# Side-chain chemistry of an antibody interface with a DUF3253 protein

A surface that mixes charged side chains with small nonpolar patches poses a problem of balance: a binder must cover the patches without stripping water from charges that it cannot pair. Such a site, largely helices and loops, was presented to an antibody Fv by a DUF3253 domain-containing protein from Betaproteobacteria.

Target sequence: MDKQLVIAVAAQIRDYLSRRPHASDTAEGIHQWWICWDTTPEAISVTIAALEHLESKDLIAQWKSGNRMIWRRSVTRQSNGPALPDRMKTMGEI

Starting design: VH: QVQLQQSGAELVRPGTSVKISCKASGYSESNHWFGWVKQRPGHGLEWIGDIEMKYGLENYNEKFKGKATLTADTSSSTAYMQLSSLTSEDSAVYFCATRYKMKQYWGQGTTLTVSS VL: DIQMTQSSSSFSVSLGDRTTITCKASEDVLYLLAWFQQKPGNAPRLLISGASILATGVPSRFSGSGSGKDYTLSITSLQTEDVATYYCQQYGYDPETFGGGTKLEIK

Here is the predicted structure of the unmutated complex.
């Protein structure tokens, strides 16, 4: 596993979410649509490693929808006062 | 419950190296992340860097590149930080910490004293 | 690096009062902000993550709010055990950075 490549892919995912804070997709969708591959896309294992890296930093979270895992920002909610936990709303409900 | 246990206080001479450990217990996930923080009186808290154990991904504050080297042993759930070329500026309390699913856990701290 | 500024380094409050501690980031941190409590000789204790999410075991008199660059920790009905130094931290961008701390004292 090329560590520099994983870090670069994680940076692209992070940048995508800074521009689209409410975006979500499967690992396959993120691999295909959120990452700009120079030539041929790398193996999806690179994207999964990047997602797990961001998850370990609590920047992105998995949400189970049926048999699929959806990835999104760990926190997305704006507050008009004391904020409700946004993470709890997105972790398998809604 | 996740608990982080750090190695004991160190008293060392300038120019030497030291290796501080941080052992996690109660941690069931395969993708562990360990961060390291320096605290000196009057300097607040400084993030040194972190290591992600599953893929061995290391991330350093530029200020600490060349000073700190982060390693990990997945089989023992232990993270290590080596500090090299020690000076009096390295005297501090060092914490390890981890984040997991909206939770953070901190070790008890390791006091490093660099004296001539 | 994102600079985190806590404008007050210390202040005194009366027991039972409400107080707020502010934290300003030099860039939008997109709610990826935590608050910690630290007492002398101890490790920092997480109070708030994600700007507003109360950590397990933290009394409900603590709350967090804010967005963009401006975040606030609120403590209602101040207790004696709340005497501590409070730090904000952004963890959305590398390097992670901390505010300088705000020390609460009892009048």
């Amino acid at each position: 596993m090329d560590k520099q490549l994983v870090i670069a892919v994680a940076a692209q995912i992070r940048d995508y979410l800074s521009r689209r804070p409410h975006a979500s997709d499967t690992a396959e969708g993120i691999h295909q649509w959120w990452i700009c591959w120079d030539t041929t896309p790398e193996a999806i294992s690179v994207t999964i490693a990047a997602l797990e890296h961001l998850e370990s930093k609590d920047l992105i979270a998995q949400w189970k929808s049926g048999n699929r895992m959806i990835w999104r920002r760990s926190v997305t909610r704006q507050s008009n006062g004391p904020a409700l936990p946004d993470r709890m709303k997105t972790m398998g409900e809604i | 419950q996740v608990q982080l246990q750090q190695s004991g206080a160190e008293l060392v001479r300038p120019g030497t190296s030291v290796k501080i450990s941080c052992k996690a217990s109660g941690y069931s996930e395969s993708n562990h992340w360990f961060g390291w923080v320096k605290q000196r009186p009057g300097h607040g808290l400084e993030w040194i860097g972190d290591i992600e154990m599953k893929y061995g991904l290391e991330n350093y504050n530029e200020k600490f590149k060349g000073k700190a080297t982060l390693t990990a042993d997945t089989s023992s759930s232990t993270a290590y930080m080596q500090l090299s070329s020690l000076t009096s500026e390295d005297s501090a309390v060092y914490f390890c910490a981890t984040r997991y699913k909206m939770k953070q856990y901190w070790g008890q701290g390791t006091t490093l004293t660099v004296s001539s | 690096d994102i600079q985190m500024t806590q404008s007050s380094s210390s202040f005194s409050v009366s027991l039972g009062d409400r107080t707020t501690i502010t934290c300003k980031a030099s860039e939008d941190v997109l709610y990826l902000l935590a608050w910690f409590q630290q007492k002398p000789g101890n490790a920092p204790r997480l109070l708030i993550s994600g700007a507003s999410i109360l950590a397990t075991g933290v009394p409900s008199r603590f709350s967090g709010s804010g967005s963009g660059k401006d975040y606030t920790l609120s403590i209602t009905s101040l207790q004696t055990e709340d005497v501590a130094t409070y730090y904000c931290q952004q963890y959305g961008y590398d390097p992670e950075t901390f505010g300088g701390g705000t020390k609460l004292e009892i009048k």

All structures were predicted, and every effect described here came from a computed assessment of the interface rather than from measurement. Binder residues are marked HC (heavy chain) or LC (light chain), and unmarked residues belong to the target. Numbering is sequential along each chain.

(1) HC K54N and HC M102D replaced a lysine salt-bridged to target Glu52 and a methionine lying against Ser74. The variant was predicted to bind worse than the starting design and was dropped. HC Asn54 only grazed Glu52, and HC Asp102 found no lasting partner. The lost charge pair was a plausible cause, although the edits were not separated.

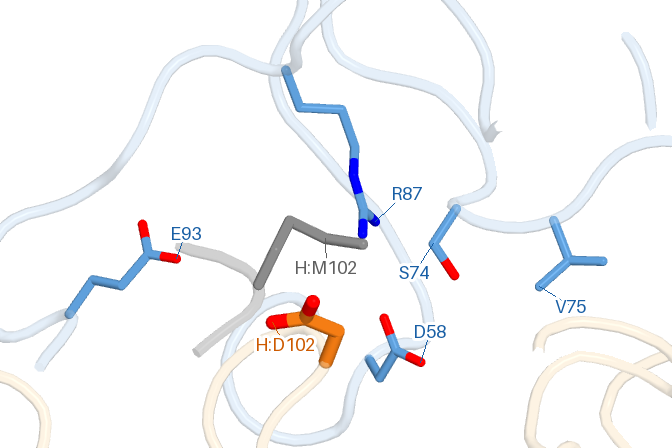
HC M102D near target Asp58, Ser74 and Val75, with the old side chain gray, the new one orange and target residues blue. The close-ups each come from a single predicted structure, whose polar contacts are dashed; the discussion ignores those that don't recur across predictions.

(2) HC R99E reversed the charge of a CDR-H3 residue that rested against Asp58. In the prediction, this binder fell far short of the starting design. It could not be placed reliably on the target, so repulsion between the new carboxylate and Asp58 remained a conjecture.

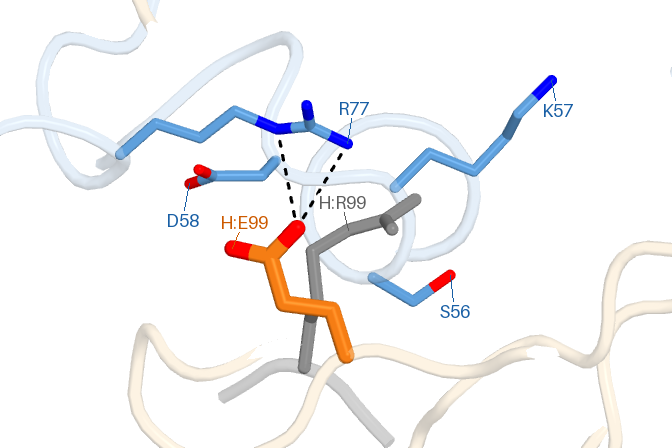
HC R99E with target Ser56, Lys57, Asp58 and Arg77.

(3) HC E52F changed a CDR-H2 glutamate that skimmed His53 and Ser56, while HC M102G removed the side chain beside Ser74. The variant was expected to bind more tightly than the start, and both edits were carried forward. HC Phe52 lay against target Glu52, His53 and Ser56, whereas HC Gly102 merely brushed Asp58. A neutral ring probably suited this helix better than an acid near another acid, but neither edit could be credited alone.

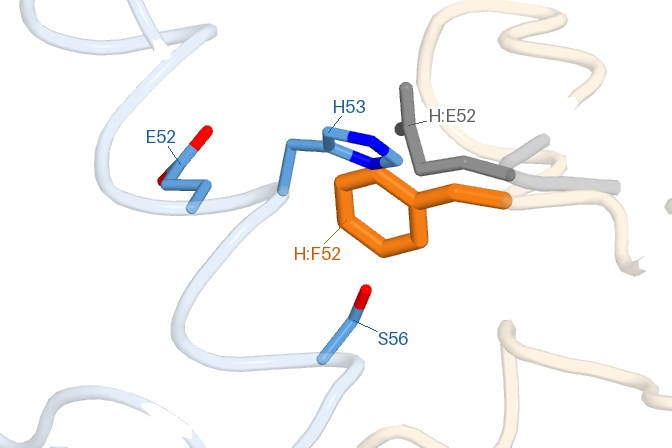
HC E52F with target Glu52, His53 and Ser56.

(4) HC E29N neutralized a CDR-H1 residue with no persistent target contact. Following this edit, predicted binding was weaker than that of the best design so far. The asparagine likewise had no partner, and the contacts did not explain the loss.

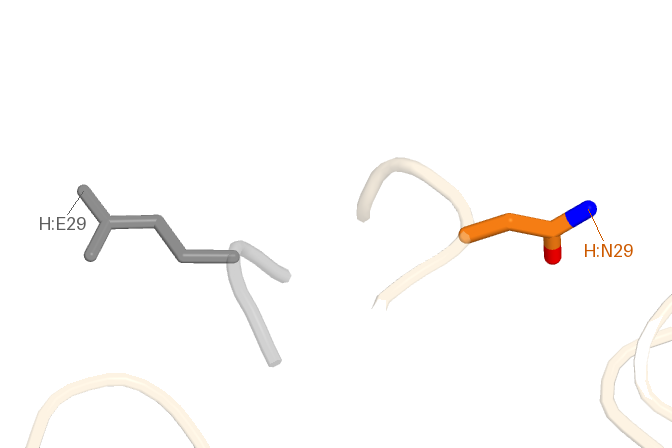
HC E29N, with the old binder laid onto the new pose and no target residue near enough to draw.

(5) LC L30V, LC S52R and LC D94N altered, respectively, a leucine against Ser18 and Arg73, a serine against Gln78, and an aspartate salt-bridged to Arg14 and Lys57. Relative to the best design so far, they lowered modelled affinity. LC Val30 kept Arg73 but lost Ser18, LC Arg52 hydrogen-bonded to Gln78, and LC Asn94 scarcely reached Arg14. Losing the salt bridges may have outweighed the new hydrogen bond.

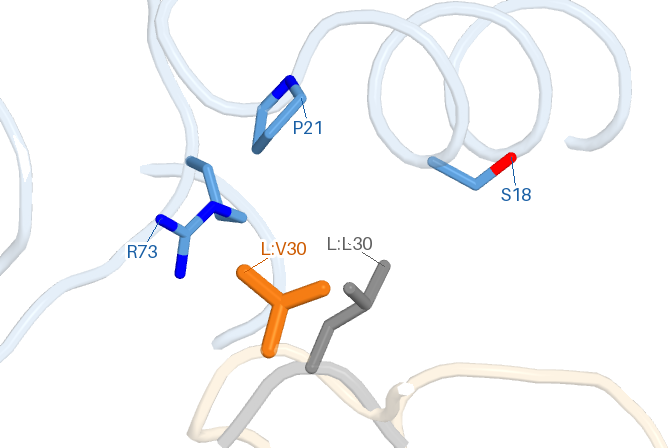
LC L30V with target Ser18, Pro21 and Arg73.

(6) HC G102N and LC G50Y added side chains where glycines had lightly touched Asp58 and Val75, respectively. The variant was discarded, its computed binding being worse. LC Tyr50 leaned on Val75 and HC Asn102 made no stable contact, while the binder shifted, loosening LC Leu30 from Arg73 and LC Tyr31 from Thr76. The added bulk may have been accommodated at the expense of existing packing.

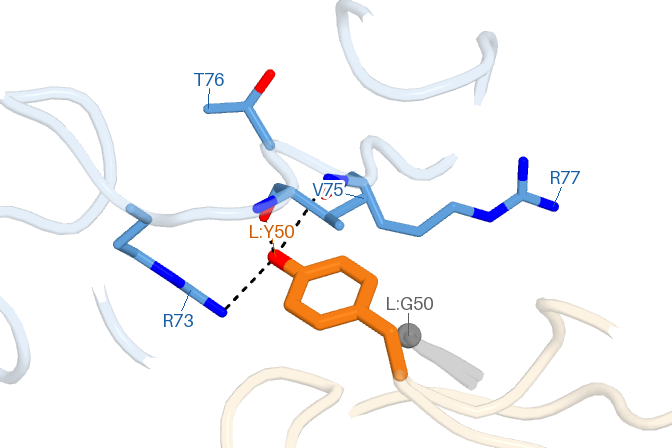
LC G50Y with target Arg73, Val75, Thr76 and Arg77.

(7) LC D94G removed the CDR-L3 carboxylate that paired with Arg14 and Lys57. The resulting binder was predicted to underperform the best design so far. Glycine retained only a glancing contact with Arg14, and new hydrogen bonds elsewhere did not make up the difference. As a single edit, it suggested that these basic residues favored an acidic partner.

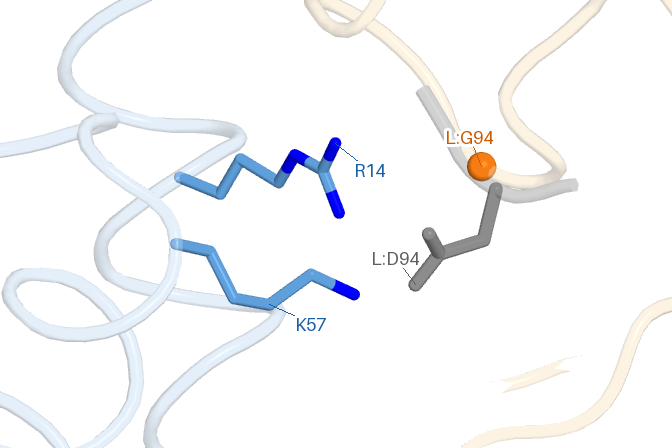
LC D94G with target Arg14 and Lys57.

(8) HC G56Y and HC L57N changed a CDR-H2 glycine whose backbone hydrogen-bonded to Lys3 and a leucine nestled against Lys3, Val6 and His53. The variant was expected to bind far less tightly than the best design so far. No dependable bound arrangement emerged. Tyrosine might have strained a turn suited to glycine, or asparagine might have been too polar for the leucine's patch.

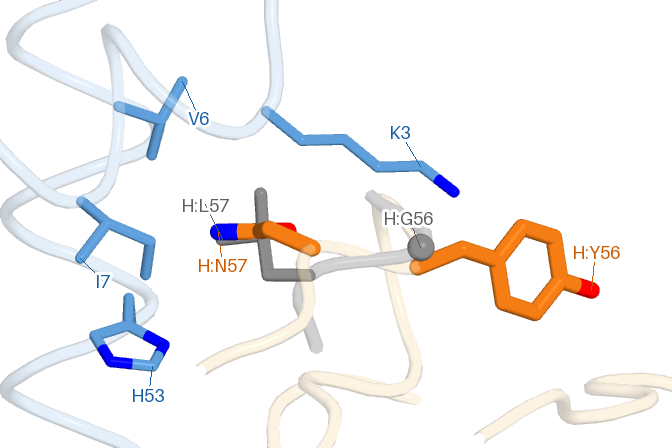
HC G56Y and HC L57N with target Lys3, Val6, Ile7 and His53.

(9) HC K103S, LC L32F and LC I53H replaced a lysine without a regular partner, a leucine against Leu59, and an isoleucine at the edge of Val75. After these edits, the binder was modelled as binding more tightly, and all three were retained. LC Phe32 spanned Leu59, Arg73 and Val75, and LC Tyr91 also met Leu59, while the other two new residues made no sustained contact. Broader cover of this nonpolar patch was the likeliest explanation, though it was not isolated.

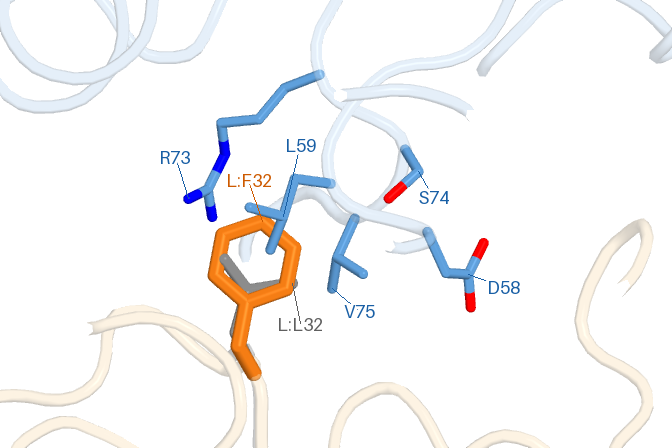
LC L32F with target Leu59, Arg73 and Val75.

(10) HC F52K put a cation in place of the ring covering target Glu52, His53 and Ser56. Against the best design so far, it sharply lowered predicted affinity. HC Lys52 hydrogen-bonded to Ser56 but formed no salt bridge with target Glu52. Partly burying an unpaired charge probably cost more than that bond returned.

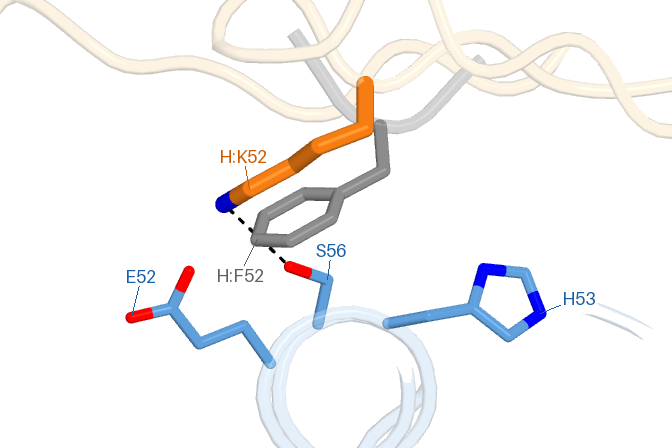
HC F52K with target Glu52, His53 and Ser56.

(11) HC G56Y enlarged the glycine bonded to Lys3, and LC Y91A removed a ring resting on Leu59. The variant was predicted to bind much worse and was dropped. HC Tyr56 preserved the backbone hydrogen bond, while LC Ala91 hardly reached Arg14 or Leu59. Uncovering Leu59 offered one explanation, but HC Tyr56 had now appeared in two large losses and could also have contributed.

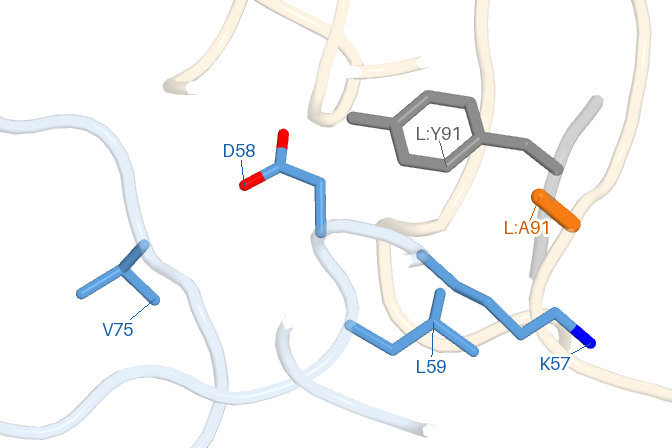
LC Y91A with target Lys57, Asp58, Leu59 and Val75.

(12) HC Y55W, HC L57G and LC G92K came together. The tyrosine had contacted Ala49 and hydrogen-bonded to target Glu52, the leucine had covered Lys3, Val6 and His53, and the glycine backbone had bonded to Arg14. This binder's computed affinity lay far below that of the best design so far. HC Trp55 met Lys3, Val6 and Ala49 but lost target Glu52, and HC Gly57 only brushed Lys3. LC Lys92 kept the backbone bond and added a hydrogen bond to Ser18. Tryptophan apparently could replace neither the tyrosine hydroxyl nor the full reach of leucine.

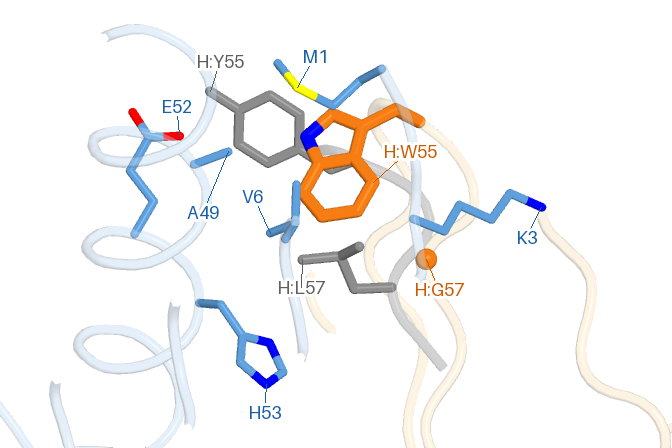
HC Y55W and HC L57G with target Lys3, Val6, Ala49, Glu52 and His53.

(13) LC G92F placed a ring on the CDR-L3 glycine whose backbone bonded to Arg14. The variant was expected to bind more tightly than the best design so far, and the edit was carried forward. In a shifted pose, LC Phe92 lay against Arg14 in place of the hydrogen bond, LC Leu30 reached Pro21, and HC Asp50 lost a salt bridge to Lys57. Aromatic rings often pack well against arginine, which may have repaid these losses.

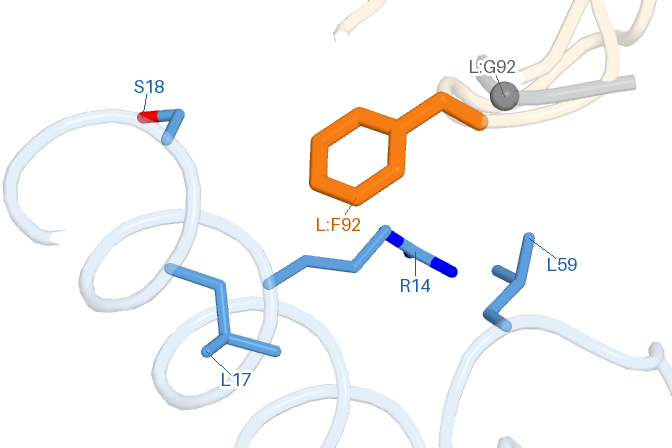
LC G92F with target Arg14, Leu17, Ser18 and Leu59.

(14) LC D94A shortened the aspartate bridging Arg14 and Lys57 to a methyl group. Following the edit, modelled binding weakened. Alanine held no consistent contact, the binder moved, and LC Leu30 left Pro21. The agreement with LC D94G pointed to the missing charge, rather than glycine's flexibility, as the shared cause.

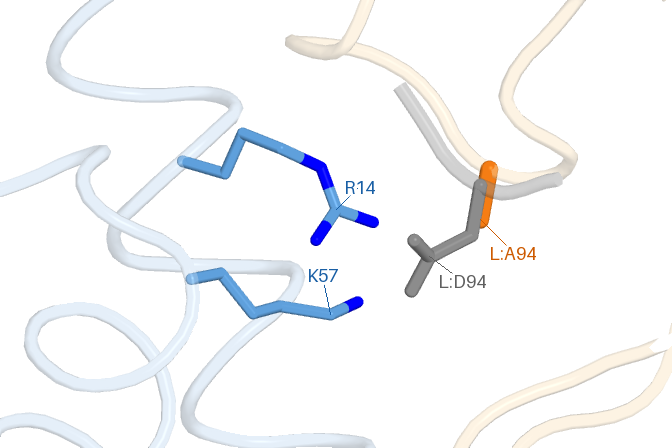
LC D94A with target Arg14 and Lys57.

(15) HC W33T replaced a CDR-H1 ring lying on Ser56 and Lys57, while LC D94A again removed the partner of Arg14 and Lys57. Together they kept predicted affinity about level with the best design so far, which stayed in place. LC Ala94 remained unengaged, but HC Thr33 touched both of the tryptophan's partners and hydrogen-bonded to Ser56. The pose also shifted, and HC Asp50 again paired with Lys57. Since LC D94A alone had been unfavorable, threonine seemed to compensate, perhaps through these polar contacts.

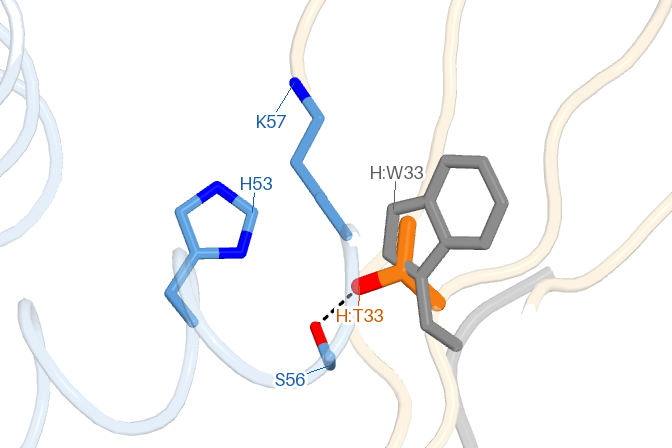
HC W33T with target His53, Ser56 and Lys57.

(16) LC Y91D exchanged the ring on Leu59 for an acid. The variant was set aside with worse predicted binding. LC Asp91 formed a salt bridge to Arg77, but the binder shifted and LC Tyr31 lost Val75. The new ion pair was probably a poor trade for nonpolar packing, consistent with the trial containing LC Y91A.

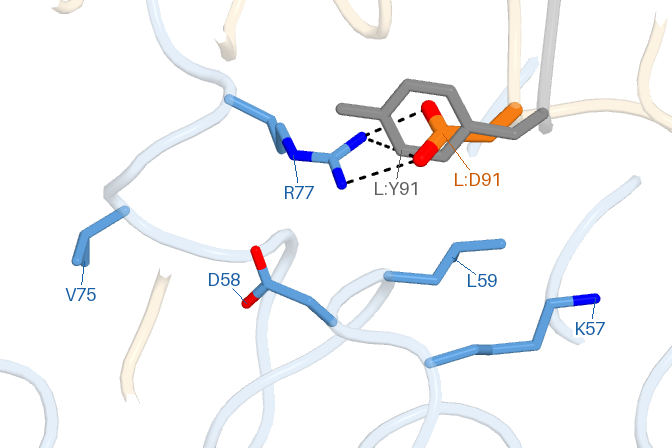
LC Y91D with target Leu59, Val75 and Arg77.

(17) HC F52L substituted a smaller hydrophobe for the ring on target Glu52, His53 and Ser56. This binder roughly matched the best design so far in the prediction and was not adopted. Leucine only skimmed those residues, but in the adjusted pose HC Asp50 paired with Lys57, and HC Leu57 and HC Asn59 reached Ile7. Set beside the lysine result, this suggested that nonpolar character mattered more here than aromaticity.

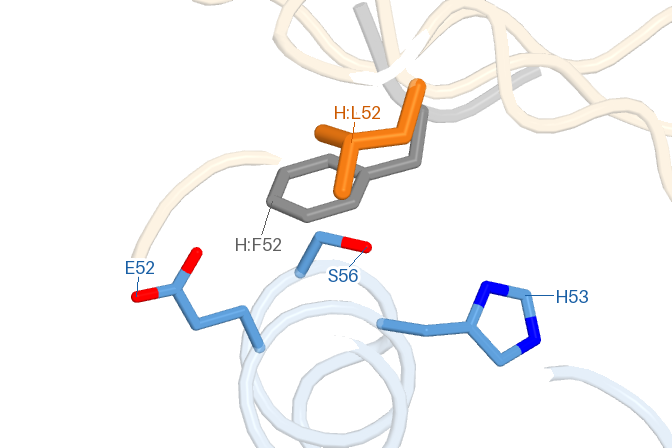
HC F52L with target Glu52, His53 and Ser56.

(18) HC E29N and HC Y100K changed two residues lacking stable target contacts, and LC D94A removed the acid between Arg14 and Lys57. The variant was expected to bind less tightly than the best design so far. Neither new HC residue engaged the target, and LC Ala94 just grazed Arg14. Although the pose shifted and HC Asp50 paired with Lys57, the loss agreed with the earlier separate trials of HC E29N and LC D94A.

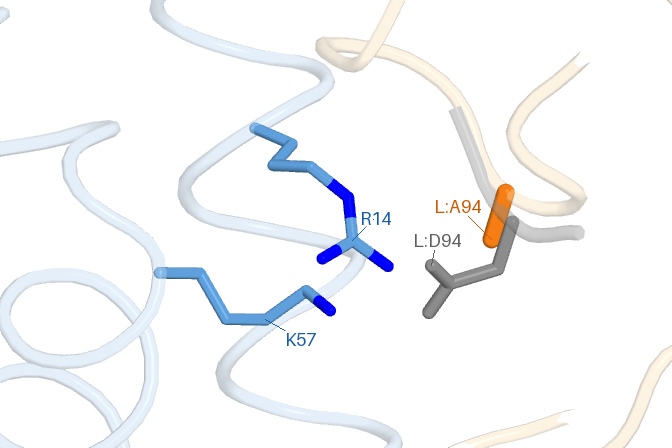
LC D94A with target Arg14 and Lys57.

The best design overall came from trial 13 and was predicted to bind far better than the start. It carried HC E52F, HC M102G, HC K103S, LC L32F, LC I53H and LC G92F, and its interface was modelled with confidence.

Final design: VH: QVQLQQSGAELVRPGTSVKISCKASGYSESNHWFGWVKQRPGHGLEWIGDIFMKYGLENYNEKFKGKATLTADTSSSTAYMQLSSLTSEDSAVYFCATRYKGSQYWGQGTTLTVSS VL: DIQMTQSSSSFSVSLGDRTTITCKASEDVLYFLAWFQQKPGNAPRLLISGASHLATGVPSRFSGSGSGKDYTLSITSLQTEDVATYYCQQYFYDPETFGGGTKLEIK

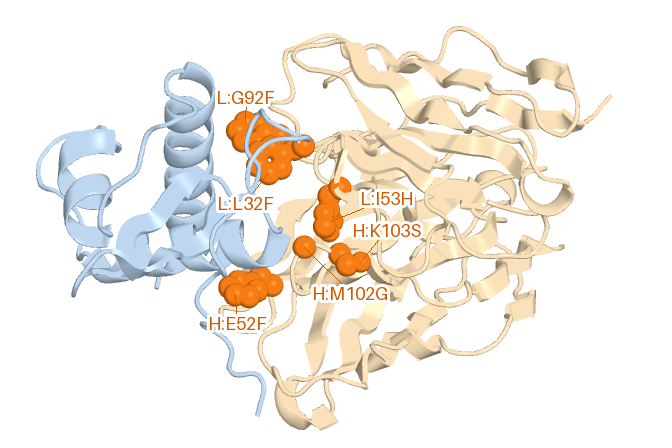
The final complex, with the target pale blue, the binder pale orange and side chains that differ from the start shown as orange spheres.

Taken together, the predictions favored nonpolar cover flanked by matched charges. Along the target helix bearing Glu52, His53 and Ser56, this meant phenylalanine or leucine at HC position 52, with HC Lys54 and HC Tyr55 as polar partners for target Glu52. HC Gly56 and HC Leu57 held the adjoining surface around Lys3 and Val6, although HC positions 54 to 57 were only ever edited in combinations. HC Arg99 and HC Trp33 lay against Lys57, and threonine was tolerated in place of the latter in the one setting tried.

On the LC side, the predictions favored aromatic rings: LC Phe32 and LC Tyr91 over Leu59, beside the unedited LC Tyr31 on Val75, and LC Phe92 against Arg14. They also favored keeping LC Asp94 as the counter-charge for Arg14 and Lys57. They weighed most clearly against lysine at HC position 52 and glutamate at HC position 99, followed by an acid at LC position 91 and uncompensated removal of LC Asp94. Combinations that enlarged HC Gly56 or gave up HC Leu57 also fared very poorly, and a new hydrogen bond or salt bridge seldom made up for the packing it displaced.